# Designing a minibinder for a RimI-like acetylase

The target is a ribosomal protein S18 acetylase RimI-like enzyme from Bacillaceae.

Target sequence: MSFKIMSFAERPIKANDLMTLYHDAGWWGERKEQDIELMLQRVISVGIWKNDVLIGFARAVSDGSFRAYIEDVVIHKEFQKTGIGTKLVSRLLDELSDIDIISVKRI

Starting binder: RSLFLTARYEDGEWNVIIRKYDGDKLIKEIIVPLPKAKTLEEAKKEVKRFVEEFGEYLKSQGFDPAKSEIEFDEDTGTIYIYANN

The predicted pose of the binder on its target:
């Protein structure tokens, strides 16, 4: 497998790439690119890449210390049910190592 | 340091609760819902599936999933997940 899972700090996620991934999943069709860009600056996130293509995304909404809520775990249709969603969430949990309480919305 | 896994029915669904301790002090809690589980027996199955799926993460945190066993405590309504038994 040539998949790479990377934090936002390791490889920033571009809003237009995430918008494409959301649209493939049937999510958030009304969100504008600039709103996604603002969201990406406010969350803790990880992406999974096949070469130069973003094929998965997960984020946590957090105050940075006490609580994080993991949501928006989205995988490209062609890669669903291959176990990469679990790997993506596991990587995000590592990014949340300094946060006291983490809740996960459906994985 | 130690990792403690339980599952409980709360707020209309079963959840796995992962607690990390430094000595006696609780330092981290991770809460993962098991939405497919409606009954206790389904919850036990979903707990086993969770431990298998997240096995690499759990092992990185000091919990060996390959030797895990579960027990249900009727008094507390809690599924306990043990390693090294």
């Amino acid at each position: 497998m040539s998949f790479k899972i990377m934090s936002f700090a390791e490889r920033p996620i571009k809003a237009n790439d995430l918008m494409t991934l959301y649209h493939d999943a049937g999510w958030w069709g009304e969100r504008k690119e600039q709103d996604i860009e603002l969201m990406l600056q406010r969350v803790i996130s990880v992406g999974i890449w096949k070469n130069d293509v973003l094929i998965g995304f997960a984020r946590a909404v957090s105050d940075g210390s006490f609580r994080a809520y993991i949501e928006d775990v989205v995988i490209h249709k062609e890669f669903q049910k291959t176990g990469i969603g679990t790997k993506l969430v596991s990587r995000l949990l590592d990014e949340l190592s300094d946060i006291d309480i983490i809740s996960v919305k459906r994985i | 340091r130690s990792l403690f896994l339980t599952a409980r029915y709360e707020d209309g669904e079963w959840n796995v609760i992962i607690r990390k301790y430094d000595g006696d002090k609780l330092i981290k809690e991770i809460i993962v819902p098991l939405p497919k589980a409606k009954t206790l027996e389904e919850a036990k199955k979903e707990v086993k599936r969770f431990v298998e799926e997240f096995g690499e993460y759990l092992k990185s945190q000091g919990f060996d999933p390959a030797k895990s066993e579960i027990e249900f405590d009727e008094d507390t309504g809690t599924i306990y997940i043990y390693a090294n038994n």

All structures and changes in binding described here are computed, and none was confirmed by measurement.

## The binder's helix and the lysine on strand 3

The first candidate combines K36P and F54W. The binder's Lys36, in a loop, makes no steady contact, while Phe54, on helix 1, packs against target Thr86, Val89 and Ile107. The pair is predicted to bind more tightly and becomes the parent sequence. Trp54 trades Ile107 for Leu93, and Pro36 grazes target Arg106. Elsewhere, binder Glu13 gains a salt bridge to Arg106, Pro33 packs against that arginine, and Glu53 hydrogen-bonds to Thr86. The larger ring may cover the target's hydrophobic helix face better, though either mutation could be responsible.

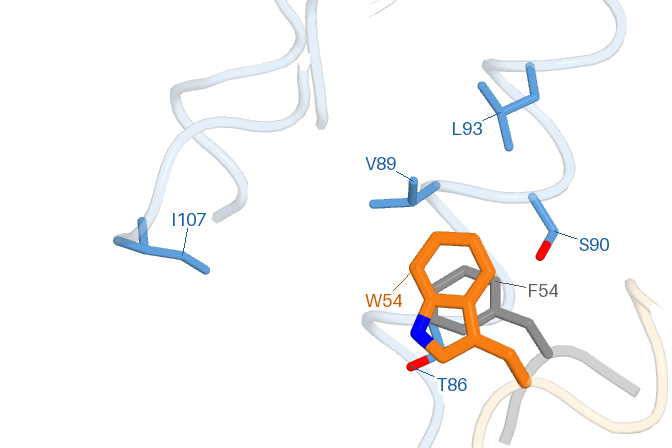
F54W, with the old side chain gray, the new one orange, and target residues including Thr86, Val89 and Leu93 blue. The close-ups each come from a single predicted structure, whose polar contacts are dashed; the discussion ignores those that don't recur across predictions.

Next come K28R and I79L. Lys28, on binder strand 3, hydrogen-bonds to the backbone of target Leu96, Ser97 and Ile99 and packs against Ser97; Ile79, on strand 5, has no steady contact. This is a poorer predicted binder. Leu79 also stays clear of the target, while Arg28 bonds to the backbone of Leu93 and Leu96 instead. The charge is conserved, so the broader guanidinium group may fit this site less well, although I79L could contribute.

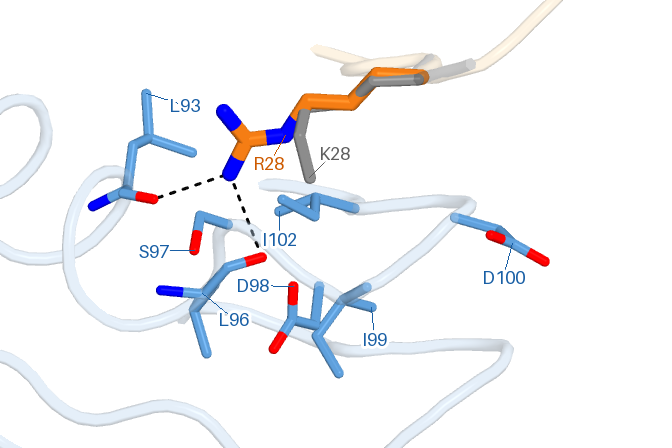
K28R beside target Leu93, Leu96, Ser97 and Ile99.

K28L alone puts a hydrocarbon in place of the same backbone-binding lysine. The candidate is predicted to bind far more weakly, and the complex has no reliable modelled arrangement. Leucine's side chain cannot donate a hydrogen bond, which probably leaves the target's backbone carbonyls without a partner.

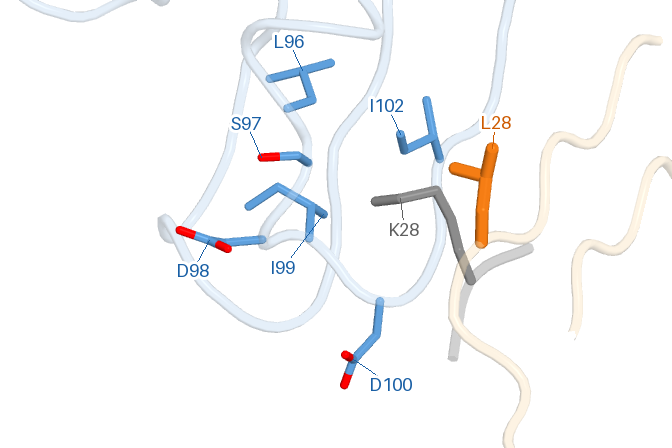
K28L near target Leu96, Ser97 and Ile99.

K28E changes that lysine again, now with I30P, which replaces a strand 3 residue packed against target Leu93 and Ile102. The result is a far poorer predicted binder that cannot be placed with confidence. Either mutation could suffice: glutamate would point negative charge at backbone carbonyls, and proline is likely to distort the strand that pairs with the target.

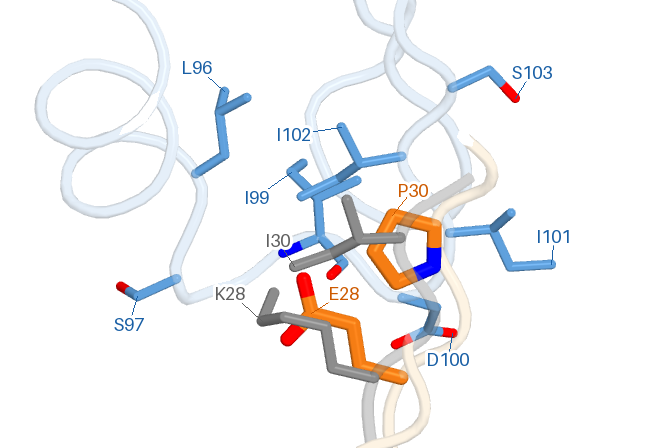
K28E and I30P laid onto the earlier design's pose, near target Ser97, Ile99 and Ile102.

## Helix 1 and the strand pairing

E56W replaces a glutamate on the binder's helix that forms a salt bridge with target Lys87. It is predicted to bind more weakly. Trp56 packs against Lys87 and Ser90, but binder Glu53 loses both its hydrogen bond and its packing with Thr86. The bulky ring may disturb how the helices meet.

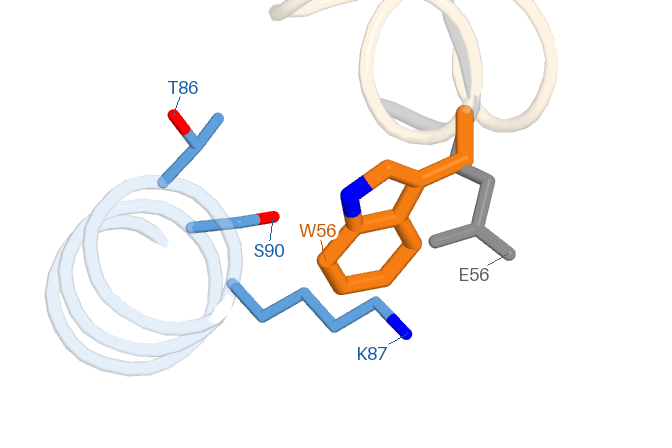
E56W with target Thr86, Lys87 and Ser90.

Another candidate carries R8K, E53D and W54F. Arg8, on binder strand 1, has no steady contact; Glu53 bonds to and packs against target Thr86; Trp54 lies on Thr86, Val89 and Leu93. Together they give a poorer predicted binder. Lys8 stays out of contact and Phe54 keeps the tryptophan's partners, while Asp53 touches Thr86 without the hydrogen bond. Aspartate may be too short, and the smaller ring may bury less surface.

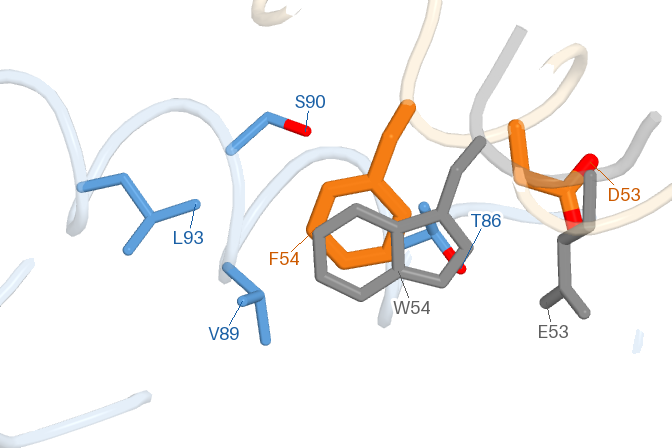
W54F and E53D against target Thr86, Val89, Ser90 and Leu93.

E29V arrives with E56S. The binder's Glu29 pairs through its backbone with target Asp100 and Ile102, and Glu56 supplies the bridge to Lys87. Predicted binding is about unchanged, so the parent sequence stays. Val29 preserves the pairing and adds packing on Ile101, while Ser56 makes no steady contact. Either both mutations matter little or they offset each other.

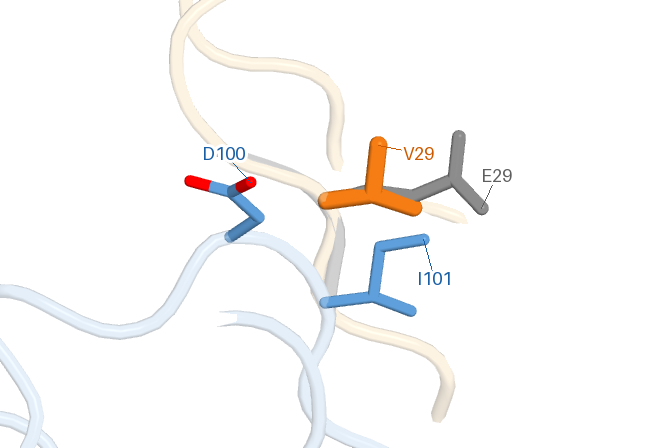
E29V next to target Asp100 and Ile101.

E13D, E29Y and I31W are then tried together. Glu13, on binder strand 2, bridges to target Arg106, while Glu29 and Ile31 pair with the target backbone from Asp100 to Val104. This candidate is predicted to bind far more weakly, with no trustworthy placement. Large aromatics may crowd the paired strands, and aspartate may fall short of Arg106, but the effects cannot be separated.

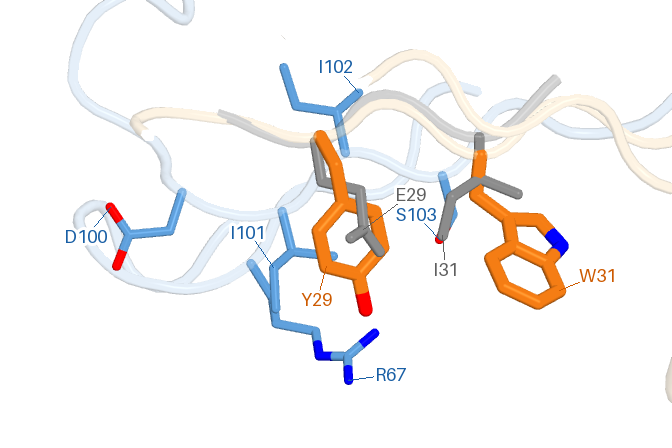
I31W and E29Y near target Arg67 and the stretch from Asp100 to Ser103.

L40F and W54F both lie on binder helix 1, where Leu40 has no steady contact and Trp54 covers target Thr86, Val89 and Leu93. The combination is a poorer predicted binder. Phe40 makes no steady contact either, and Phe54 misses Leu93. Binder Lys28 also stops packing on Ser97, and Tyr57 on Ser90. Both reversions to Phe54 have fared worse, which suggests that tryptophan fills this site better, though neither was made alone.

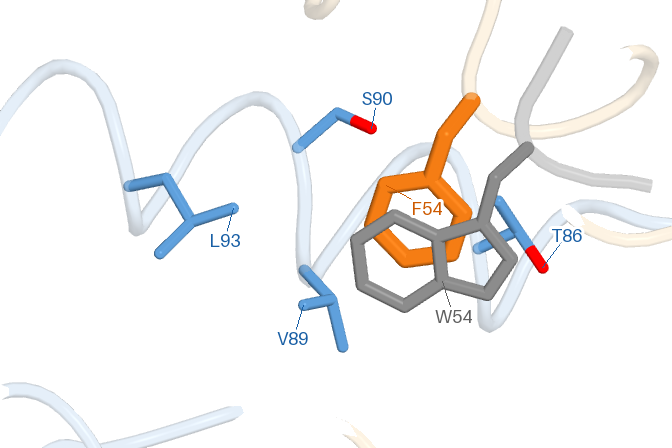
W54F facing target Thr86, Val89, Ser90 and Leu93.

E56A removes the binder's acidic partner for target Lys87 and changes nothing else. The candidate is predicted to bind about as well as the parent sequence, which is retained. Ala56 has no steady contact, so the salt bridge seems dispensable, as exposed ones often are. The trouble with Trp56 was therefore more likely its bulk than the lost charge.

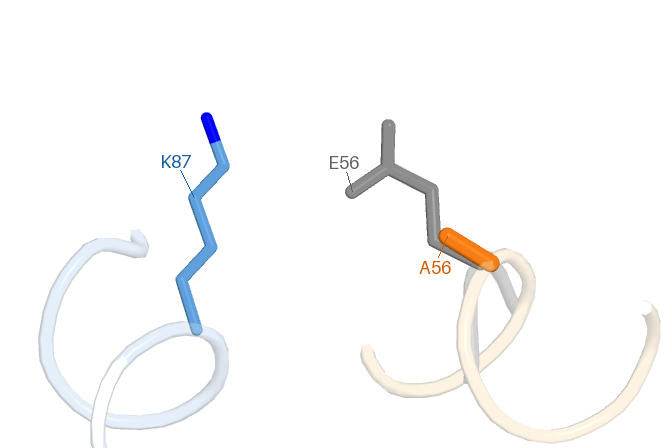
E56A opposite target Lys87.

## Strand 3, the following loop and the helix contacts

I30M and E53L alter the binder's packing against target Leu93 and Ile102 and its hydrogen bond to Thr86, respectively. A far poorer predicted binder results, and its position on the target is uncertain. Flexible methionine may brace the strand less well than β-branched isoleucine, and leucine cannot make the hydrogen bond; the share of each is unknown.

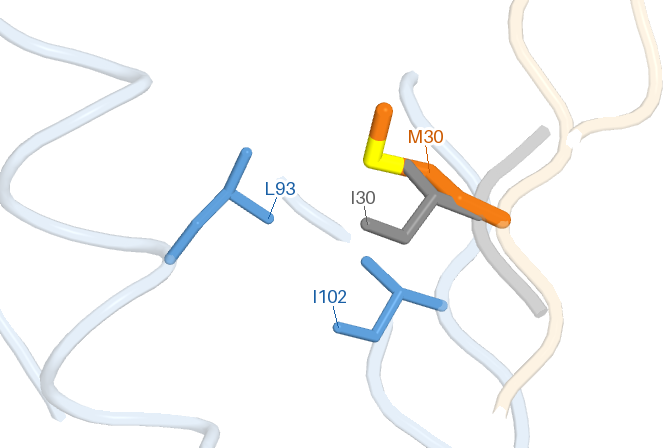
I30M beside target Leu93 and Ile102.

The next candidate has E29M, L34Y and E56I. In the parent sequence, Glu29 pairs with the target strand, the loop residue Leu34 makes a backbone hydrogen bond to target Arg106, and Glu56 bridges to Lys87. It is predicted to bind more weakly. Met29 and Tyr34 keep the backbone bonds, Met29 adds packing on Ile101, and Ile56 packs on Lys87. Yet binder Glu53 loses its contacts with Thr86, just as with Trp56, hinting again that bulk at position 56 unsettles the helix.

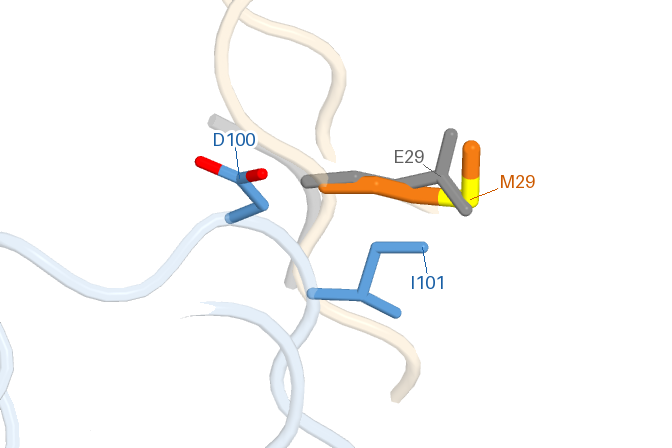
E29M alongside target Asp100 and Ile101.

I30L and L34F swap the binder isoleucine resting on target Leu93 and Ile102 and the leucine bonded to Arg106. This makes a poorer predicted binder. Leu30 keeps the same partners, but Phe34 only brushes Arg106. Binder Ile31 gains packing on Ser103, while Lys28, Glu53 and Tyr57 lose theirs on Ser97, Thr86 and Ser90. Such scattered losses suggest that the whole binder shifts a little, through either mutation.

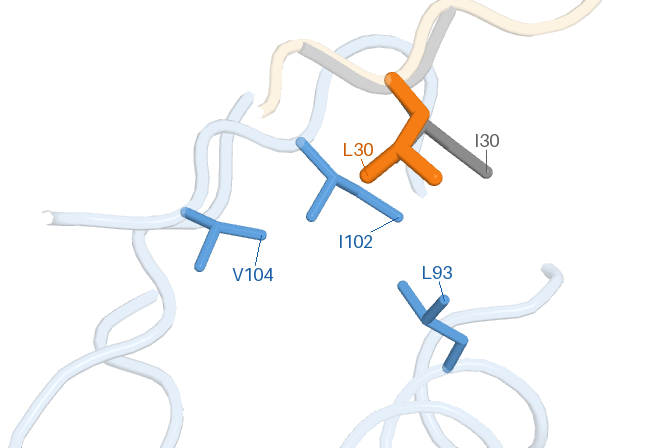
I30L among target Leu93, Ile102 and Val104.

Y57I takes away a ring on binder helix 1 that packs against target Ser90 and Leu93. The candidate is predicted to bind more weakly, and its docking is too uncertain to assign contacts. Isoleucine is shorter and less suited to a helix, so it probably cannot cover the same surface.

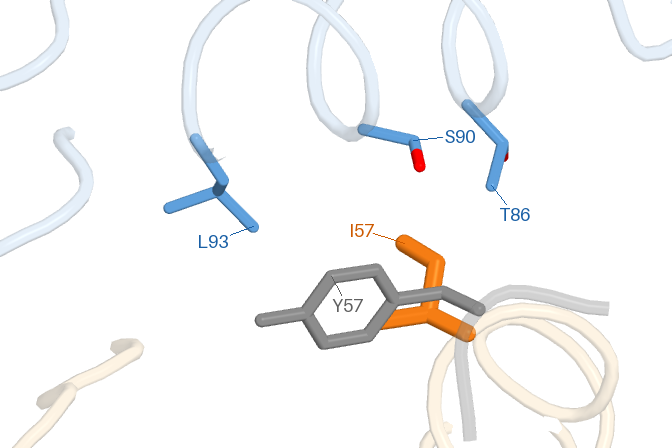
Y57I near target Thr86, Ser90 and Leu93.

## The strand pairing and the adjoining target helix

E29T, on its own, changes the binder glutamate whose backbone pairs with target Asp100 and Ile102. It is a better predicted binder and becomes the parent sequence, joining K36P and F54W. Thr29 keeps the pairing and packs on Ile101. Valine and methionine made that contact too, in mixed candidates that did not improve, so packing may not be the whole explanation. Threonine's preference for strands, and the removal of a negative charge near Asp100, may also help.

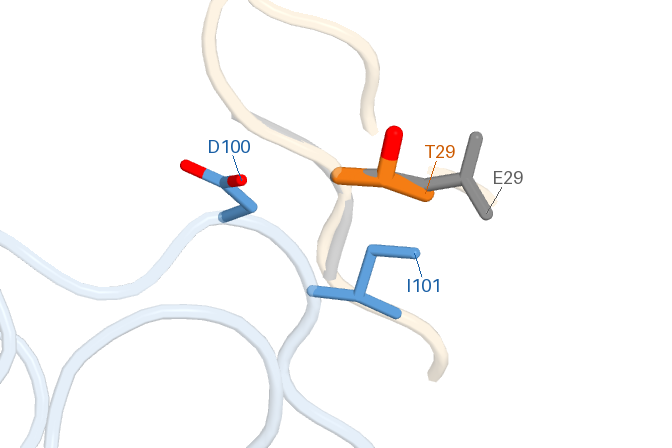
E29T with target Asp100 and Ile101.

L34M and E53V replace the binder residues that hydrogen-bond to target Arg106 and Thr86, respectively. The pair is predicted to bind more weakly than the new parent sequence. Met34 has no steady contact, and Val53 hardly reaches Thr86. Losing either bond could account for this, and valine is also a poor helix former.

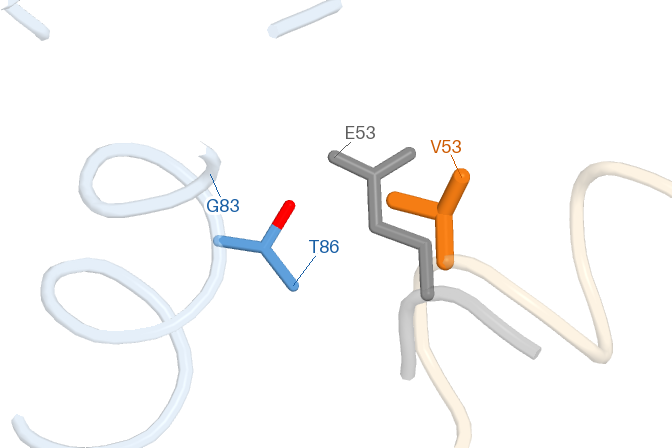
E53V near target Gly83 and Thr86.

Y9F, K28T and Y57W come as a set. Tyr9, on binder strand 1, has no steady contact; Lys28 bonds to the backbone of target Leu96, Ser97 and Ile99; Tyr57 packs on Ser90 and Leu93. This candidate is predicted to bind more tightly, and all its mutations are kept. Phe9 remains out of contact. Thr28 retains the bond to Ile99 and packs on Ile102, suggesting that a suitably placed hydrogen-bond donor can serve without a positive charge. Trp57 keeps the tyrosine's packing and adds a hydrogen bond to Asp94, presumably through its indole NH. No mutation here can be credited individually.

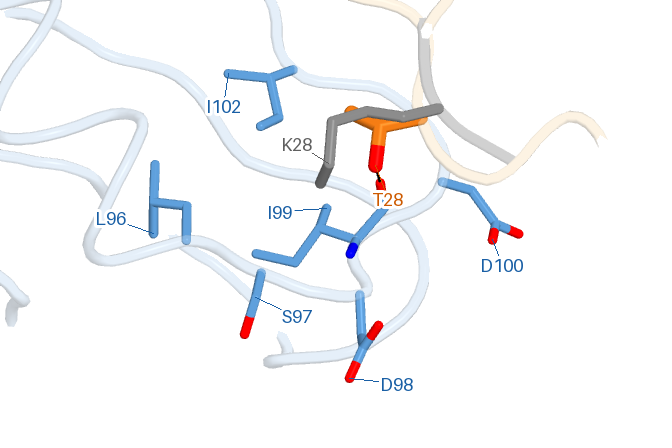
K28T beside target Leu96, Ser97, Ile99 and Ile102.

## What the target asks of a binder

The best design carries Y9F, K28T, E29T, K36P, F54W and Y57W. It is a far better predicted binder than the starting design, and its interface is modelled with confidence.

Final binder: RSLFLTARFEDGEWNVIIRKYDGDKLITTIIVPLPPAKTLEEAKKEVKRFVEEWGEWLKSQGFDPAKSEIEFDEDTGTIYIYANN

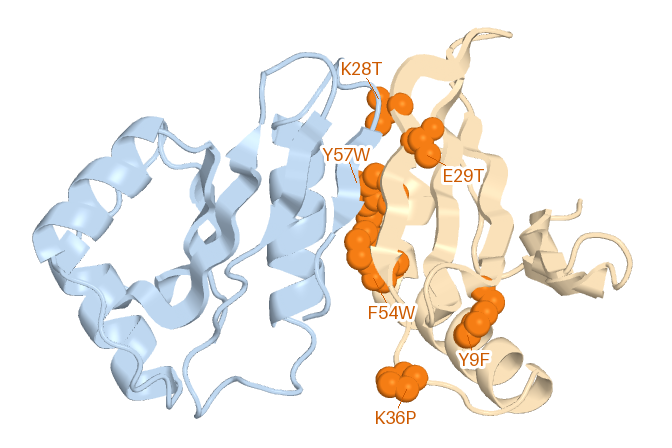
The final complex, with the target pale blue, the binder pale orange and side chains that differ from the start as orange spheres.

The predictions favor a binder strand that pairs with target Asp100, Ile102 and Val104 through positions 29 and 31. Threonine suits position 29, and isoleucine at 30 packs against Leu93 and Ile102. Position 28 appears to need a well-placed donor for the target backbone, such as lysine or threonine. Further along, binder Val32 and Pro33 rest on Val104, while Glu13, Pro33 and Leu34 engage Arg106.

On the binder's helix, they favor large aromatics at 54 and 57, with tryptophans covering the target surface from Thr86 to Asp94, and a glutamate at 53 that reaches Thr86. Position 56 can be glutamate or a small residue.

The clearest things to avoid, each tested alone, are leucine at 28, tryptophan at 56 and isoleucine at 57. On the weaker evidence of combined mutations, the predictions also disfavor arginine or glutamate at 28, large aromatics at 29 and 31, and replacing Ile30, Leu34 or Glu53.